Interviewer: The target is an HTH LuxR-type domain-containing protein from Streptosporangiales: MRVDDPTRMGLSKREAEVMELIATGHSNGEIAQRLFLSEKTVKNHVNRIYAKLGVESRDTAIGRWLGTTRSDDA

The starting antibody Fv, numbered sequentially along each chain, is: VH: DVQLQESGPGLVKPSQSLSLTCSVTGYSVTGEGALSWIRQFPGNKLEWMGYIVDDGKTYFNPSLKSRFSITRDTSKNQFFLKLNSVTTEDTATYYCTRWGDSEEDGAFWGQGTSVTVSS VL: DIQLTQTTSSLSASLGDRVTISCRASQDISKFLNWYQQKPDGTVKLLIYYASYLQSGVPSRFTASGSGRDYSLAISNLEQEDIATYFCQQYYSRPITFGGGTKLEIK

Predicted complex (target, then binder):
């Protein structure tokens, strides 16, 4: 999994880091521990990410995020 | 702009407690992210001592065991280090830092304060 | 505890050079690695977070890469202000740990 530009979908640098952790299978509690945040703060970031990606679920968010990696020319 | 400044005694005797203050401007000590203490020993080795997150939970380096604590004072916008039972091995430059905010420029460090533990 | 090894403790280079600083972790840290610059006066600044992302306000001549256990920081077009000690730091697991530092000098 690769991200070419952490702000590509309007995510902040921190939100991109959170989204990378989501995409690699981390729980909100694990994300909180790794990023030095409370779990409440992580949930706020996740909600903001979902709004920016235009999605309502973790699985859809992961799919949208992974689809932003290097494009094959269509 | 976020700024952090350490203050406290530069000399502490062995077996006493070390207390340091971090004064913070441009960021609330109960705000998003973590407030941390890091020390740098002679010879440049850096050691993370611990942090406190916005909900008040603390996490400490096991190397410090039960000697170390972090507290906050929201009215003065300060957070504190207390290290009990110091030895000469606690001689270091102590930095306070702020980590983990997606809306800011990442980590900020104070200028550091030198502490010598000597009889 | 995860150990970070910066094998080169000191390096000299000329203005305008490109240098590369390495950091090796004792286990896979999945890109949870920052790079810091410590100036001679002791001030510390974050350069790179999550292995490769440039912190706001840091010149683009700083770049970084890595995965697994092996990470590097590159500085292109060296300037006088780049005289500093550079540390890697992992946040994959607690305790948070730092590399031993690489001191960069201009010859």

How does it sit?

Designer: Heavy-chain Tyr51 and Trp99 and light-chain Tyr91 and Ile96 surround target Phe36, a loop residue. Heavy-chain Glu32 hydrogen-bonds to target His45, and heavy-chain Asp54 to target Ser38 and Thr41. Light-chain aromatics cover the target's helical Lys13, Glu17, Leu21 and Arg34. All structures and outcomes here are computed predictions, judged at the interface, not measurements.

Interviewer: Take heavy-chain Tyr51→Leu/Ser102→Met with light-chain Tyr92→Arg. The tyrosines touch target Gln33 and Phe36, and Arg34, respectively; Ser102 has no stable contact. Tighter, looser or the same?

Designer: Looser, by prediction, with no reliable placement. Losing both rings and putting arginine beside target Arg34 may contribute.

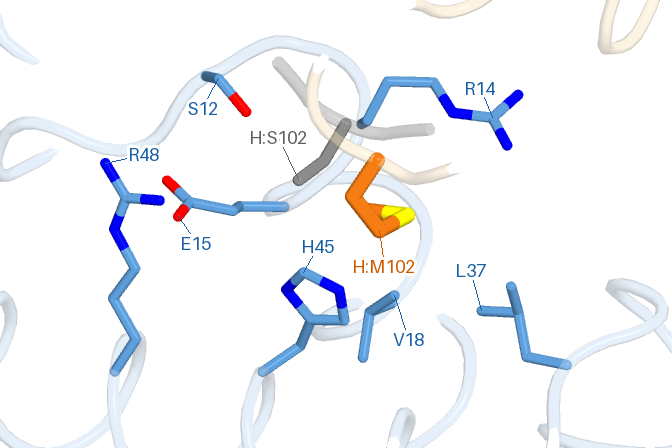
Heavy-chain Ser102→Met near target Arg14 and Leu37, with old side chains gray, new ones orange and target residues blue. Throughout, dashed lines are the polar contacts of just the one model drawn; a bond that most other predictions lack is treated as absent in the text.

Interviewer: In heavy-chain Gly33→Arg/Val53→Ala/Ser102→Pro, Gly33 and Val53 graze the target's Phe36 loop. Better binder or worse?

Designer: A worse one, computationally. The complex is too uncertain for contacts to explain why.

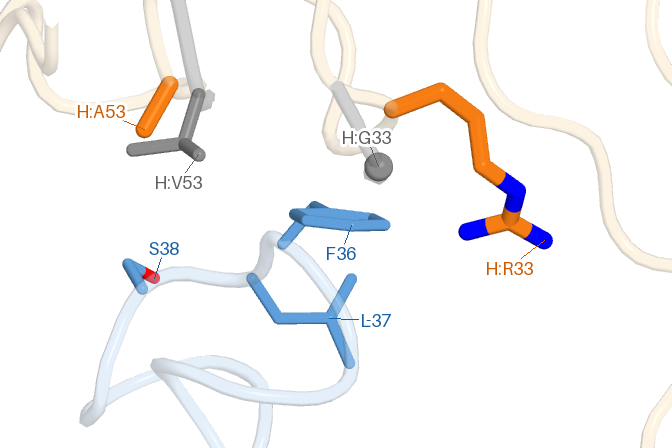
Heavy-chain Gly33→Arg/Val53→Ala beside target Phe36, Leu37 and Ser38.

Interviewer: Consider heavy-chain Ser102→Ile with light-chain Tyr49→Trp/Arg94→Gly. Framework Tyr49 meets target Lys13, and Arg94 meets target Gln33. Is association less stable?

Designer: No, predicted stability is about the same, so the starting design stays. Trp49 spans target Lys13, Arg14 and Glu17, Gly94's backbone bonds to target Arg34, and Ile102 finds no lasting partner. The binder shifts, losing heavy-chain contacts with target Ser38 and Thr41, which may cancel the gains.

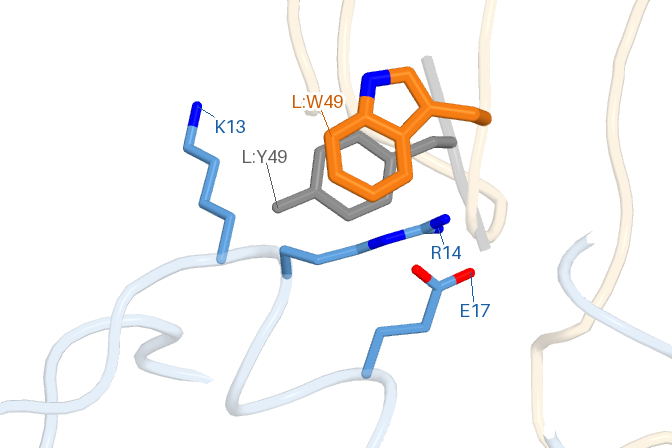
Light-chain Tyr49→Trp beside target Lys13, Arg14 and Glu17.

Interviewer: Asp101 in heavy-chain CDR3 brushes target Arg14. With heavy-chain Asp101→Pro/Ser102→Gly and light-chain Tyr92→Leu, does binding go down?

Designer: No, predicted binding goes up, making this the current lead. Pro101 rests against target Arg14 and Leu37. Leu92 keeps contact with target Arg34 while its backbone bonds to target Gln33. Proline and glycine may favor a well-fitting turn, though no substitution is isolated.

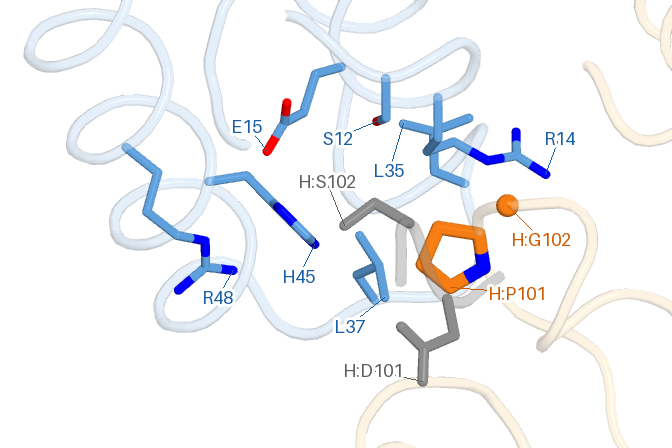
Heavy-chain Asp101→Pro/Ser102→Gly near target Arg14, Leu35 and Leu37.

Interviewer: Your verdict on heavy-chain Ala34→Leu/Val53→Glu/Gly100→Glu? Ala34 touches target Phe36, Val53 touches target Leu37 and Ser38, and Gly100 skims target Leu35.

Designer: Much looser in the prediction, with no dependable arrangement. Added bulk and charge probably suit this largely hydrophobic loop poorly.

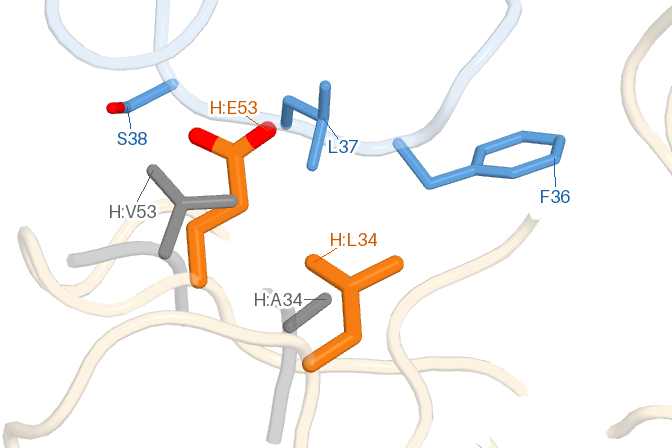
Heavy-chain Val53→Glu/Ala34→Leu beside target Phe36, Leu37 and Ser38.

Interviewer: How about heavy-chain Glu32→Thr/Tyr51→Gln with light-chain Arg94→Thr? These currently engage target Leu37, Thr41 and His45, then Phe36, then Gln33. Better or worse?

Designer: A far worse binder is predicted, and its position is unclear. Threonines may be too short to keep the hydrogen bonds, and glutamine offers target Phe36 no ring.

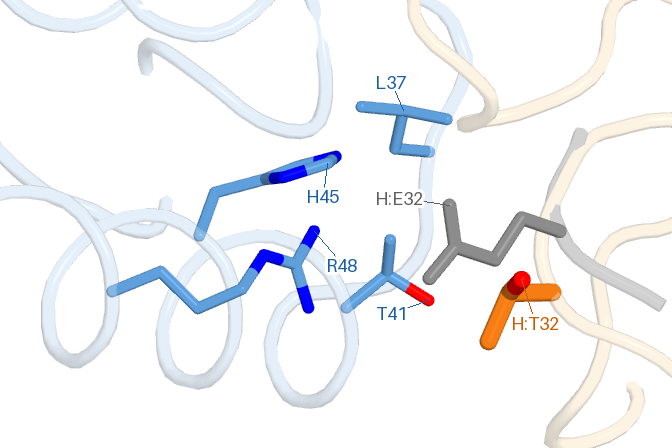
Heavy-chain Glu32→Thr near target Leu37, Thr41 and His45.

Interviewer: Heavy-chain Gly33 still grazes target Phe36 and Leu37, and light-chain Leu92 meets target Gln33 and Arg34. Does Gly33→Arg/Leu92→Ile destabilize association?

Designer: Yes, modelled association is less stable. Ile92 keeps contact with target Arg34, but heavy-chain Pro101 loses its contacts. Arg33 sits near target Arg14 with no compensating salt bridge, so repulsion may contribute.

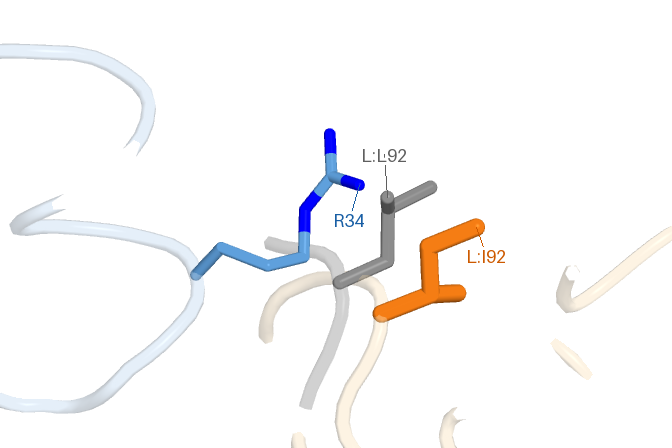
Light-chain Leu92→Ile beside target Arg34.

Interviewer: Suppose I introduce heavy-chain Gly102→Tyr with light-chain Tyr50→Glu/Tyr53→His/Ile96→Arg. Gly102 brushes target Arg14, the tyrosines lie by the target's N-terminus, and Ile96 just reaches target Phe36. Does binding drop?

Designer: Yes, predicted binding drops sharply, and no convincing complex forms. Charge beside target Phe36 or a disturbed heavy-chain turn could be responsible.

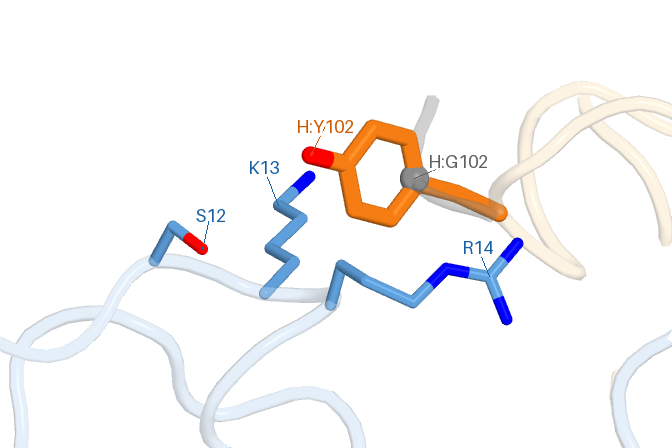
Heavy-chain Gly102→Tyr near target Ser12, Lys13 and Arg14.

Interviewer: Try heavy-chain Val53→Phe/Trp99→Leu with light-chain Ser93→Arg. Val53 meets target Leu37 and Ser38, Trp99 meets target Phe36, and Ser93 skims target Gln33. Tighter or looser?

Designer: Tighter, as computed, and this becomes the current lead. Phe53 extends its reach to target Phe36, which Leu99 still touches, and heavy-chain Glu103 gains a salt bridge with target Arg2. Redistributing hydrophobic bulk may improve the fit, despite Arg93 lying near the similarly charged target Arg34.

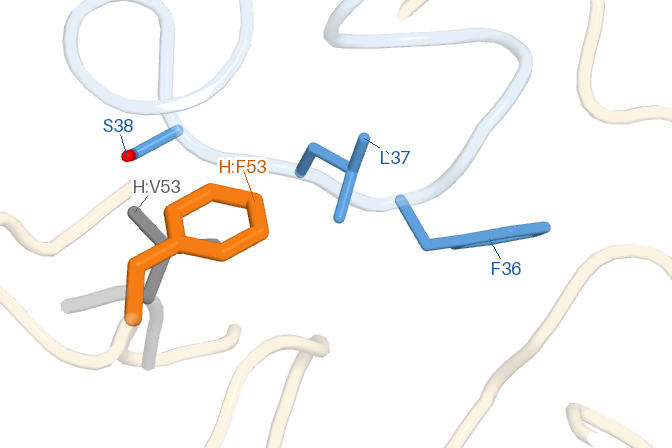
Heavy-chain Val53→Phe beside target Phe36, Leu37 and Ser38.

Interviewer: Does heavy-chain Leu99→Trp/Gly100→Ser make a better or worse binder? Leu99 leans on target Phe36, and Gly100 lightly touches it.

Designer: A far worse one, by prediction, with no trustworthy placement. Tryptophan was tolerated earlier, so I suspect serine, although Trp99 might now crowd heavy-chain Phe53.

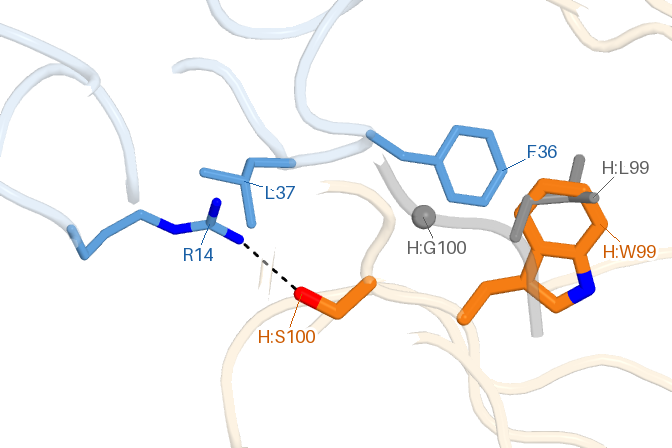
Heavy-chain Gly100→Ser/Leu99→Trp near target Arg14, Phe36 and Leu37.

Interviewer: Next is heavy-chain Gly33→Arg with light-chain Tyr50→His/Tyr91→Phe/Leu92→Tyr. Gly33 skims the target's Phe36 loop, Tyr50 touches target Met1, Tyr91 meets target Arg34 and Phe36, and Leu92 meets target Arg34. Is association less stable?

Designer: No, it is predicted to be more stable, and all four enter the current lead. The light-chain replacements keep their contacts. Arg33 is still near target Arg14, but now forms a salt bridge with target Glu17 and bonds to the target's Leu35 backbone. Heavy-chain Ala34 gains a backbone hydrogen bond with target Phe36. Arginine's value seems to depend on surroundings that let it reach these partners.

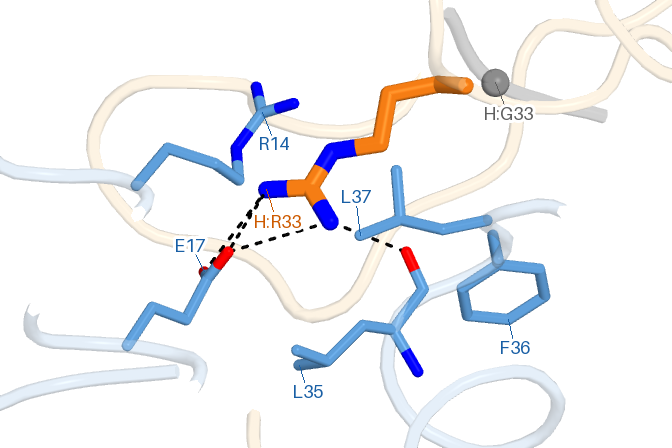
Heavy-chain Gly33→Arg among target Arg14, Glu17, Leu35 and Phe36.

Interviewer: Heavy-chain Glu103 and Glu104 form salt bridges with target Arg2 and Lys13, respectively. With Glu103→Trp/Glu104→Tyr, does binding go down?

Designer: No, computed binding rises, and the current lead takes both. Trp103 lies against target Glu17, Leu21 and Leu35, while Tyr104 covers target Pro6, Lys13 and Glu17. Burying this nonpolar surface probably outweighs the salt bridges, which water can weaken.

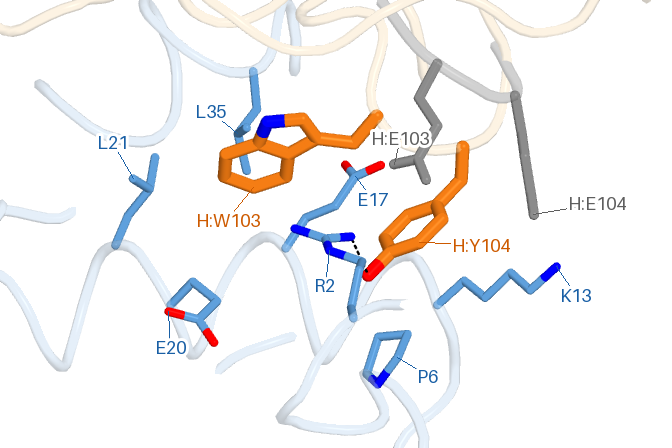
Heavy-chain Glu103→Trp/Glu104→Tyr near target Pro6, Lys13, Glu17, Leu21 and Leu35.

Interviewer: Give a verdict on heavy-chain Arg33→Leu with light-chain Arg94→Lys. Arg33 engages target Arg14, Glu17 and Leu35, and Arg94 engages target Gln33.

Designer: Much looser, according to the prediction. Lys94 still bonds to target Gln33, but Leu33 only meets target Phe36. Heavy-chain Phe53 loses target Phe36, and Trp103 loses target Leu21. Losing Arg33's polar anchoring is the likeliest cause.

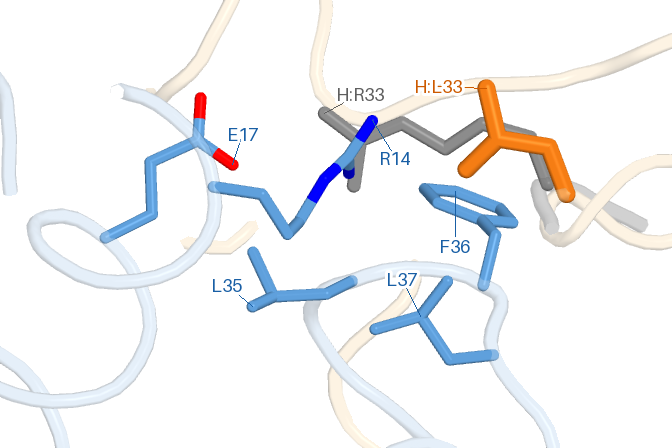
Heavy-chain Arg33→Leu among target Arg14, Glu17, Leu35 and Phe36.

Interviewer: Heavy-chain Pro101 now rests on target Leu35 and Phe36, and Tyr104 on target Pro6, Lys13 and Glu17. Is Pro101→Ala/Tyr104→Trp better or worse?

Designer: Predicted to be worse. Ala101 makes only glancing contact, Trp104 trades target Pro6 and Glu17 for Arg14, and heavy-chain Trp103 slips off target Leu21. The loop's fit probably depends on shape as well as size.

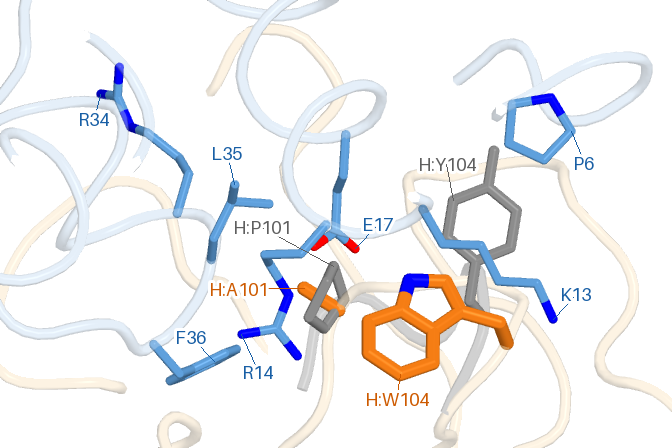
Heavy-chain Tyr104→Trp/Pro101→Ala near target Pro6, Lys13, Arg14, Leu35 and Phe36.

Interviewer: Does heavy-chain Tyr51→Ser/Gly100→Ser make association less stable? Tyr51 lies against target Phe36, and Gly100 brushes it.

Designer: Yes, far less stable in the model. Ser51 still touches target Phe36, but Ser100 has no steady partner. The heavy-chain links from Arg33 to target Glu17, Ala34 to target Phe36 and Trp103 to target Leu21 disappear. A lost ring or a distorted loop could explain this; every candidate changing Tyr51 or Gly100 fares worse, though neither changes alone.

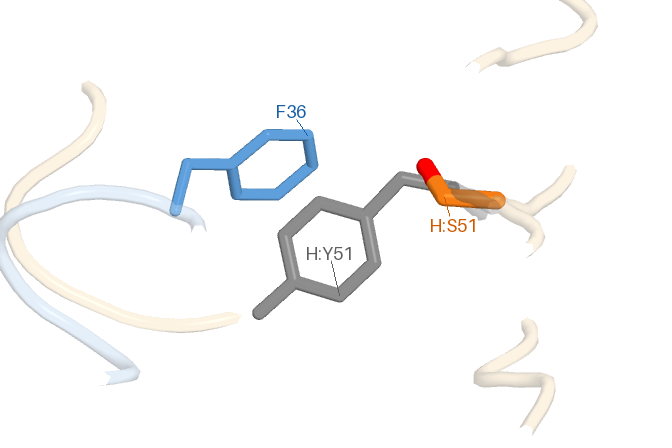
Heavy-chain Tyr51→Ser beside target Phe36.

Interviewer: Which design is best overall?

Designer: The current lead, with a confidently modelled interface and far better predicted binding than the start. It carries heavy-chain Gly33→Arg/Val53→Phe/Trp99→Leu/Asp101→Pro/Ser102→Gly/Glu103→Trp/Glu104→Tyr and light-chain Tyr50→His/Tyr91→Phe/Ser93→Arg, with light-chain Tyr92 restored.

Its sequence is: VH: DVQLQESGPGLVKPSQSLSLTCSVTGYSVTGERALSWIRQFPGNKLEWMGYIFDDGKTYFNPSLKSRFSITRDTSKNQFFLKLNSVTTEDTATYYCTRLGPGWYDGAFWGQGTSVTVSS VL: DIQLTQTTSSLSASLGDRVTISCRASQDISKFLNWYQQKPDGTVKLLIYHASYLQSGVPSRFTASGSGRDYSLAISNLEQEDIATYFCQQFYRRPITFGGGTKLEIK

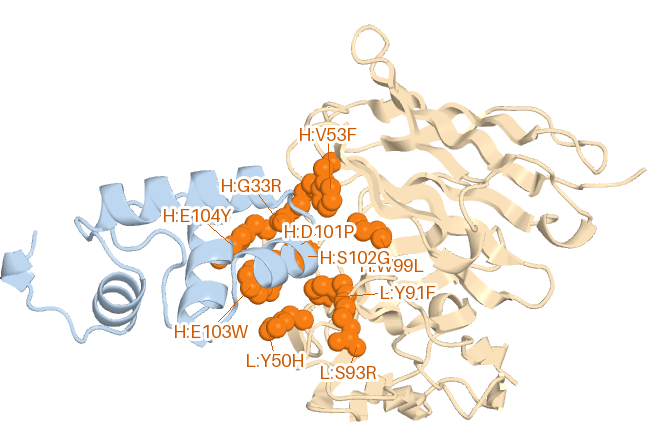
The whole final complex, with the target pale blue, the binder pale orange and side chains differing from the start as orange spheres.

Interviewer: What does this target want from a binder?

Designer: The predictions favor a hydrophobic enclosure for target Phe36, built from heavy-chain Tyr51, Phe53, Leu99 and Pro101 and light-chain Phe91 and Ile96. They favor aromatics at heavy-chain 103 and 104, covering target Leu21, Leu35 and Pro6, and light-chain Phe32 and Tyr92 against target Arg34.

Favored polar anchors are heavy-chain Arg33, provided it reaches target Glu17, heavy-chain Glu32 for target Arg14 and His45, heavy-chain Asp54 for target Ser38 and Thr41, and light-chain Arg94 for target Gln33. Although these inferences come from grouped substitutions, the predictions discourage replacing heavy-chain Gly100, shrinking heavy-chain Tyr51, or adding unpaired charge around target Phe36.